The binder covered a surface of the glucitol/sorbitol-specific IIA component of the PTS system from Negativicutes, where helices, loops and parts of strands present aromatic and aliphatic side chains among polar and charged ones. The starting design was an 88-residue minibinder. All structures and outcomes below were computed rather than measured, so they are plausible but untested predictions.

Target sequence: MIIVKYRVAFTAIGDFALQLLQTRGSLIIFDKDVPYAYENMVLSHTKGDLKEDVAPGDTVLIAEREYTVARVGADANKNLRTHGHATLLFAESDDSEELRPGEILLTGARFPRIMVGDLLEIF

Starting design: SLEDKNYTPAERELIERYRRLIARLIPRIRARIRRLARSGSGSPDGPENQRLRRLLDSAEAIAEEMKKAKYPVLGFALVNDVEELLDN

Backbone model:
């Protein structure tokens, strides 16, 4: 039986969030309590309950696209539990680039195409 | 003020460094907006001008939120993102 570790729905897309995906390969997610000062930079989502730590090898589904967790930063699980906050980095393969504490490295072939209402799920 | 609990001296110094960086980015954004106004149609509604104004609003809001120091870890990443968006 596969356990769903996290399941949330995107509720808002910050004005710059998708541009940052294209230029930096990153998305910042934050739950609905995100300070308004940060709203334009992030993808906002419903509050979730992280049932088990995110770990390398986990599957992440974003708007029906599948990614594999390659590495997890030291603070990522805490931030995800506290504020639904993480920086998702997208790469075609796990490279040697250093990972900041709040970052989660995902591998997959393409950037996600996200609309309000789409799901983020972690197994 | 930076009346946060449990920030180390290193974290406080990093917060101050990023606050200074965002404060220098804001005039750069304003200058770009002014340059577009001089060189272009004179329309404040052009798509690039609208985007720069939203970026300016975000930069100013981030700078104000960082004075509170409530979410300094997110602020670090966002200041670099503002710079990336301006330079791109």

The binder's second helix ran from the target's Asp15 and Phe16 to Ala37 and Tyr38. The following loop placed the binder's Tyr71 near the target's Phe30 and His83, and the third helix returned across the target's Tyr38 and Met41 toward Leu20 and Arg24.

## Trial 1: L78S

L78S was expected to reduce affinity relative to the starting design. Leu78, in the binder's third helix, had rested against the target's Tyr38 and Met41, and the serine variant could not be placed reliably on the target. A small polar side chain probably suited this hydrophobic patch poorly, and the edit was dropped.

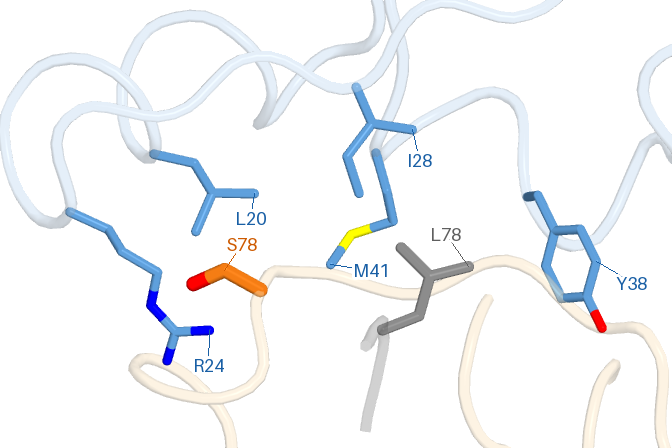
L78S overlaid on the earlier pose, with the old side chain gray, the new one orange and target residues, including Tyr38 and Met41, blue. Each close-up shows one of several predicted models, with close polar atoms joined by dashes; the text follows the consensus of the predictions, so the two can differ.

## Trial 2: L78W

L78W was also expected to reduce affinity. No dependable binding arrangement emerged, possibly because the indole ring was too large for the space beside the target's Tyr38 and Met41. The starting sequence remained the working design.

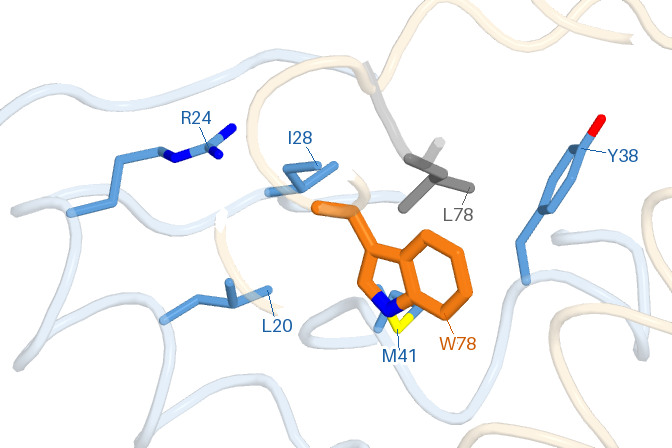
L78W overlaid on the earlier pose, near the target's Leu20, Tyr38 and Met41.

## Trial 3: L78A

Reduced affinity was predicted for L78A, and leucine stayed. The variant's position on the target was uncertain, leaving no new contacts to interpret. In this version of the binder, leucine's reach to the target's Tyr38 and Met41 may have been needed to hold the interface together.

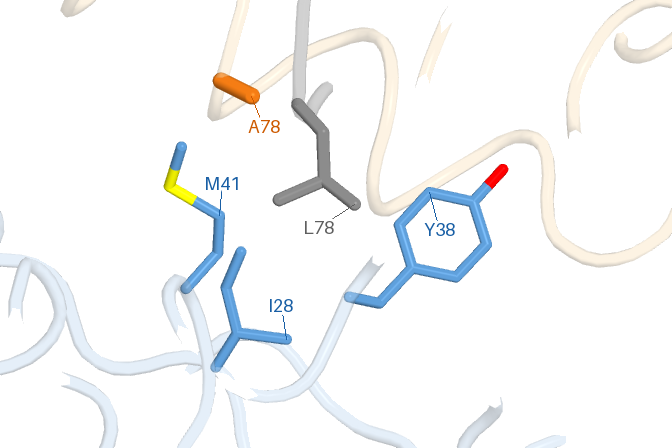
L78A with the target's Ile28, Tyr38 and Met41.

## Trial 4: R51F

R51F was expected to enhance affinity greatly, and it entered the working design. In the second helix, Arg51 had lain against the target's Phe16 and hydrogen-bonded to its Gln19. Phenylalanine kept only the Phe16 contact, while the binder's Tyr71 lost its packing and backbone hydrogen bond with the target's Tyr38. Pairing two aromatic rings apparently outweighed these losses, perhaps by covering Phe16 better than a flexible, charged chain could.

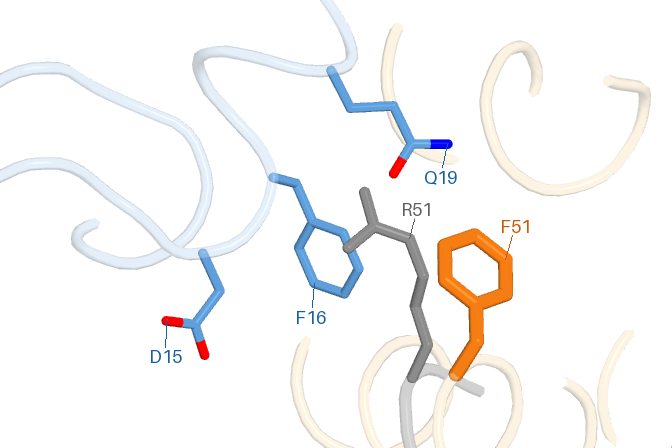
R51F with the target's Asp15, Phe16 and Gln19.

## Trial 5: V82I

For V82I, the prediction was a large reduction in affinity, so valine was retained. Val82, in the third helix, had only grazed the target's Met41. Isoleucine packed against it, and the binder's Tyr71 regained its backbone hydrogen bond to the target's Tyr38. These added contacts did not explain the loss.

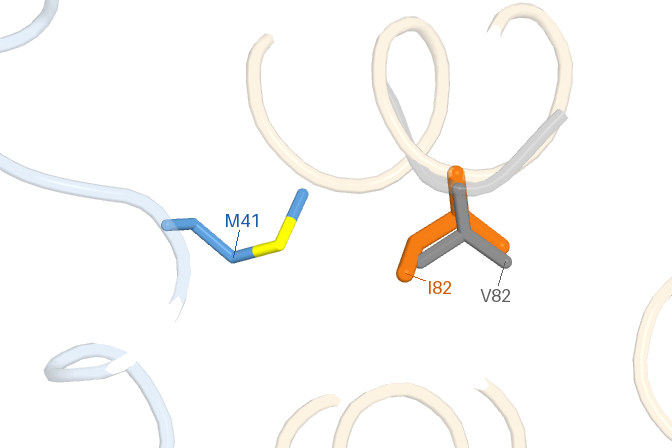
V82I beside the target's Met41.

## Trial 6: S58T/V73N

Together, S58T/V73N were expected to enhance affinity, and both were carried forward. In the second helix, Thr58 preserved serine's hydrogen bond to the target's Asn40 and, with its extra methyl group, also met Phe16 and Met41. In the third helix, Val73 had lacked a steady partner, whereas Asn73 hydrogen-bonded to the target's Asp75 and Asn79 and lay against Gly102.

Elsewhere, the binder's Phe76 gained contact with the target's Arg100, and the binder's Glu84 formed a hydrogen bond to the target's Thr23. Either edit could have helped, and neither was tested alone.

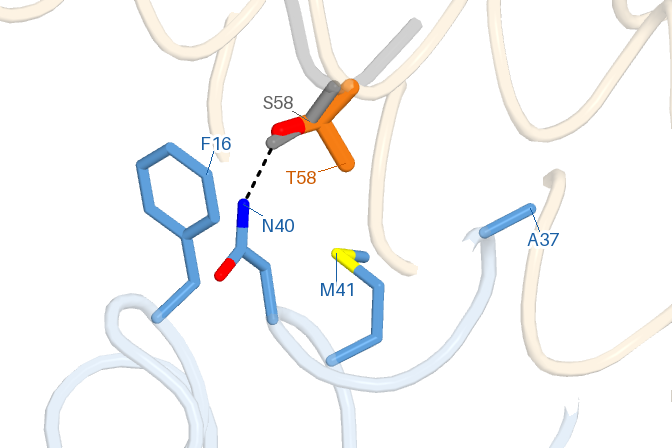
S58T with the target's Phe16, Asn40 and Met41.

## Trial 7: N80S

N80S left predicted affinity about the same and was not kept. Asn80, in the third helix, had scarcely reached the target's Arg24. Serine made a backbone hydrogen bond with it, but the bond between the binder's Glu84 and the target's Thr23 disappeared, possibly offsetting any benefit.

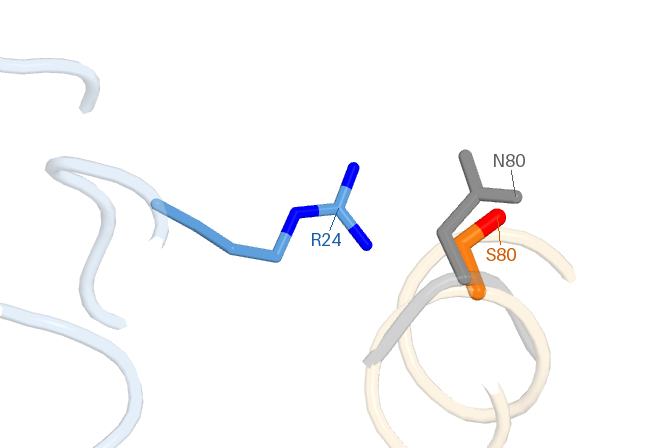
N80S beside the target's Arg24.

## Trial 8: V82T

Little change in affinity was expected from V82T, and the working design kept valine. Threonine is close to valine in size and shape, and it likewise only brushed the target's Met41. Taken with V82I, this suggested that the position tolerated polarity better than extra bulk.

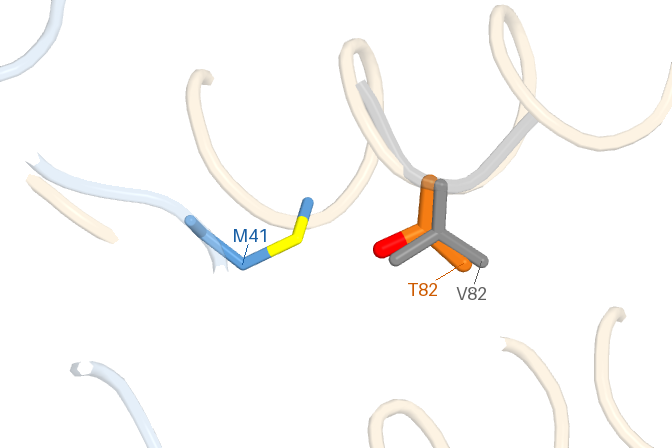
V82T beside the target's Met41.

## Trial 9: L78A

L78A, now made in a design carrying R51F/S58T/V73N, was expected to enhance affinity and was adopted. Alanine still touched the target's Tyr38 but no longer reached Met41, and the binder's Tyr71 gained a hydrogen bond to the target's His83. The binder's Asn73 and Glu84 lost their respective hydrogen bonds to the target's Asn79 and Thr23, and its Phe76 left the target's Arg100.

These contacts alone did not account for the reversal from trial 3. One possibility is that the intervening edits anchored the binder well enough for a smaller side chain to let the third helix settle differently.

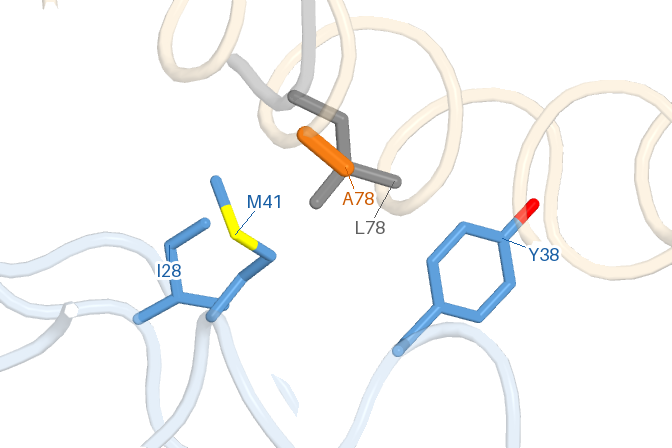
L78A with the target's Ile28, Tyr38 and Met41.

## Trial 10: R54E

R54E was expected to reduce affinity sharply and was discarded. Arg54, in the second helix, had formed a salt bridge with the target's Asp15, and the variant had no well-defined placement. Reversing the charge probably turned that attraction into repulsion.

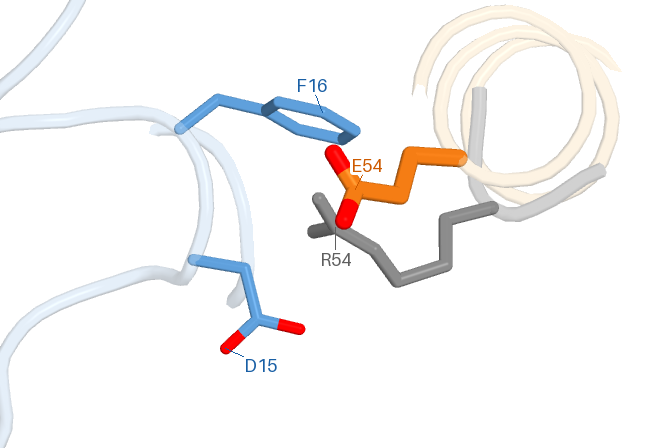
R54E overlaid on the earlier pose, near the target's Asp15 and Phe16.

## Trial 11: N80E

With N80E, affinity was predicted to stay about level, and the edit was set aside. Glutamate kept the backbone hydrogen bond that Asn80 by then made with the target's Arg24, and added salt bridges to that residue and Arg100. The binder's Arg54 gained packing against the target's Asp15, while the binder's Asp81 lost contact with the target's Met41. The new charge pairs may have barely repaid the cost of displacing water.

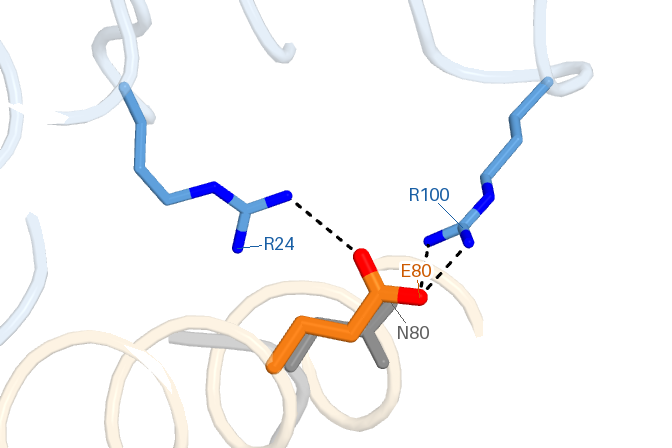
N80E with the target's Arg24 and Arg100.

## Trial 12: A61L/D81G

Enhanced affinity was expected from A61L/D81G, and both edits joined the working design. In the second helix, Leu61 extended alanine's contact with the target's Ala37 to Tyr36. In the third, Gly81 gave up aspartate's salt bridge with the target's Arg24 and most of its contact with Leu20 and Met41.

The binder's Ala78 and Val82 now rested on the target's Met41, and its Asn73 on the target's Gly102. Leucine may have buried more surface, and removing a carboxylate from beside hydrophobic residues may have allowed a closer fit, but the contributions were not separated.

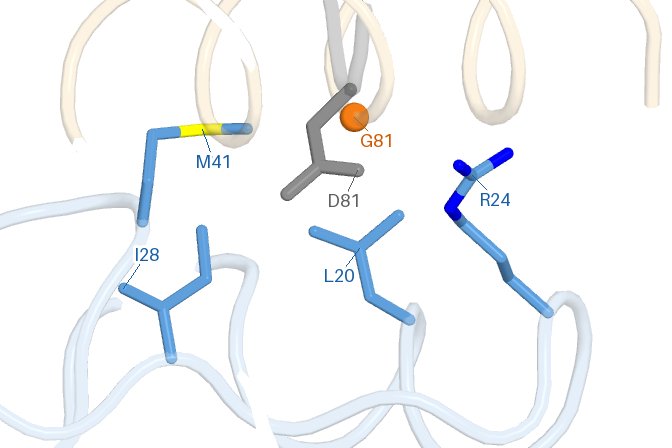
D81G with the target's Leu20, Arg24 and Met41.

## Trial 13: L85K

L85K was expected to reduce affinity and was not retained. Like Leu85, near the end of the third helix, lysine lay against the target's Phe16, Gln19 and Leu20, and it added a hydrogen bond to Gln19. That bond probably could not compensate for bringing a charge to a largely nonpolar site.

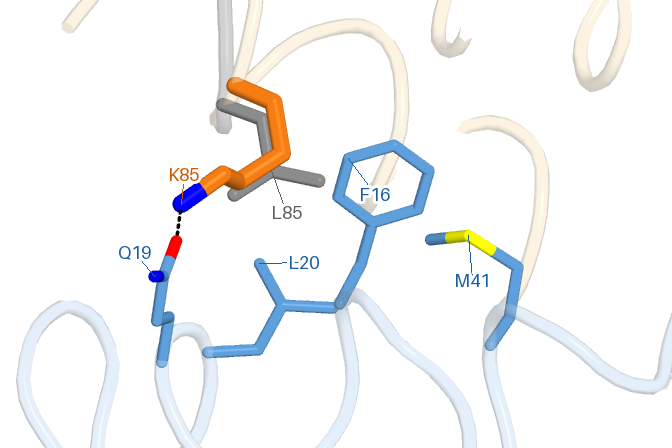
L85K with the target's Phe16, Gln19 and Leu20.

## Trial 14: N80E

Repeated in the newer working design, N80E was expected to leave affinity essentially unchanged. Asn80 had only skimmed the target's Arg24 and Arg100, whereas glutamate formed salt bridges with both. It also sat near the target's Glu103, whose like charge may have cancelled part of the attraction. Asparagine stayed.

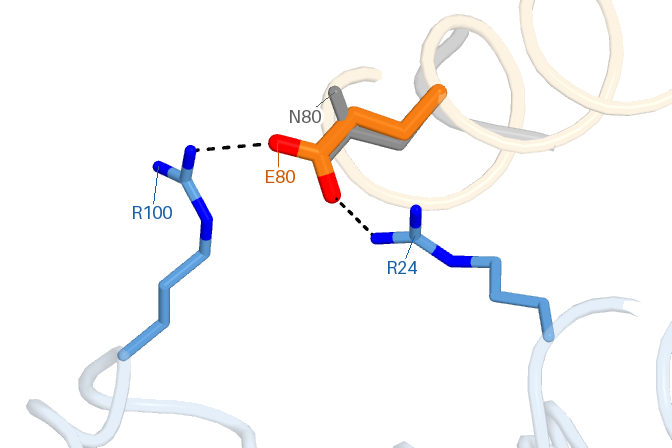
N80E with the target's Arg24 and Arg100.

## Trial 15: N80E/E84A

N80E/E84A made no clear difference to predicted affinity, and neither edit was kept. Glu80 again paired with the target's Arg24 and Arg100, close to Glu103. A helical turn away, the binder's Glu84 had touched the target's Leu20, Thr23 and Arg24, while alanine reached only Arg24. Since N80E alone was neutral, the Glu84 side chain seemed to contribute little, at least alongside Glu80.

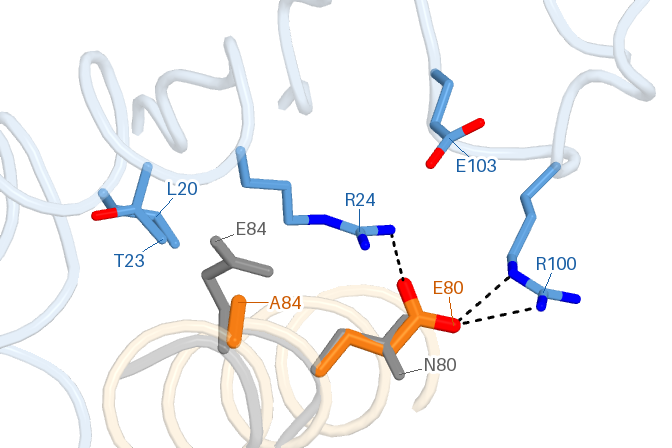
N80E/E84A with the target's Leu20, Thr23, Arg24, Arg100 and Glu103.

## Trial 16: L55F/L74E

L55F/L74E was expected to reduce affinity severely, and the working design stood. Leu55, in the second helix, had contacted the target's Phe16, and Leu74, in the third, had nestled among the target's Phe30, Tyr38 and His85. The variant yielded no trustworthy complex. Burying glutamate among those rings was a plausible cause, but so was crowding by the larger Phe55.

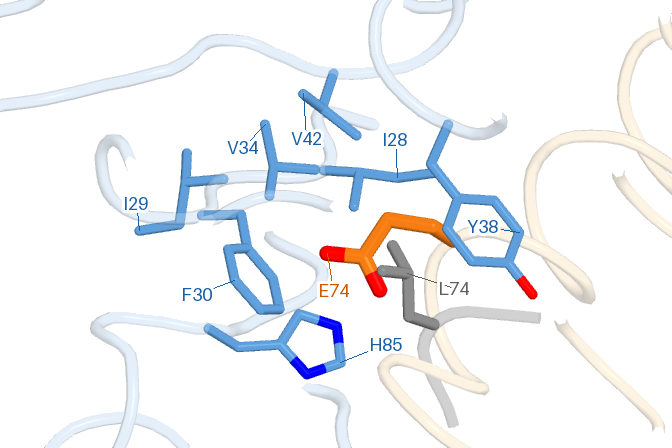
L74E overlaid on the earlier pose, near the target's Phe30, Tyr38 and His85.

## The resulting design

The best design overall came from trial 12 and carried R51F/S58T/A61L/V73N/L78A/D81G. Its interface was modelled with confidence, and the combined edits were expected to enhance affinity greatly over the start.

Final design: SLEDKNYTPAERELIERYRRLIARLIPRIRARIRRLARSGSGSPDGPENQFLRRLLDTAELIAEEMKKAKYPNLGFAAVNGVEELLDN

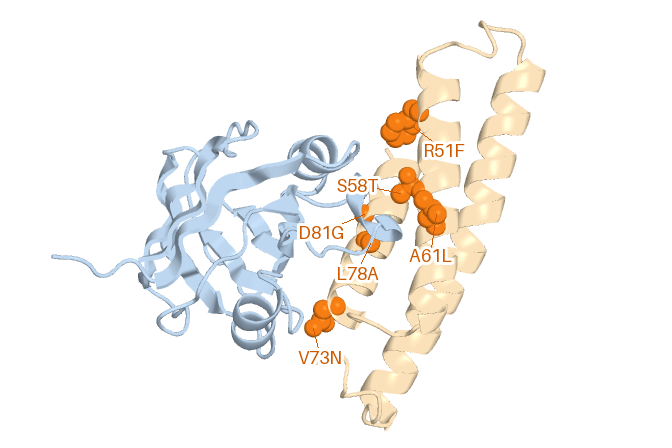
The whole final complex, with the target pale blue, the binder pale orange and side chains that differ from the start as orange spheres.

The predictions favored nonpolar cover for the target's Phe16, supplied by the binder's Phe51, Leu55 and Leu85, with the aromatic ring at position 51 giving the largest gain. The binder's Ile62, Glu65, Tyr71 and Leu74 covered the target's other aromatic region, around Phe30 and Tyr38, although none was edited alone. A positive side chain at binder position 54 suited the target's Asp15.

Other preferences emerged only in pairs. The binder's Thr58 and Asn73 offered hydrogen bonds to the target's Asn40 and Asp75, while its Leu61 and Gly81 combined more bulk beside the target's Tyr36 with less beside Leu20 and Met41. Alanine was favored at binder position 78 only after other edits were in place, and position 82 suited a side chain of about valine's size.

Extra salt bridges from binder position 80 brought no predicted benefit. The predictions argued against a negative charge at binder position 54, lysine at 85, added bulk at 82, the L55F/L74E combination and, at least in the starting design, serine or tryptophan at 78.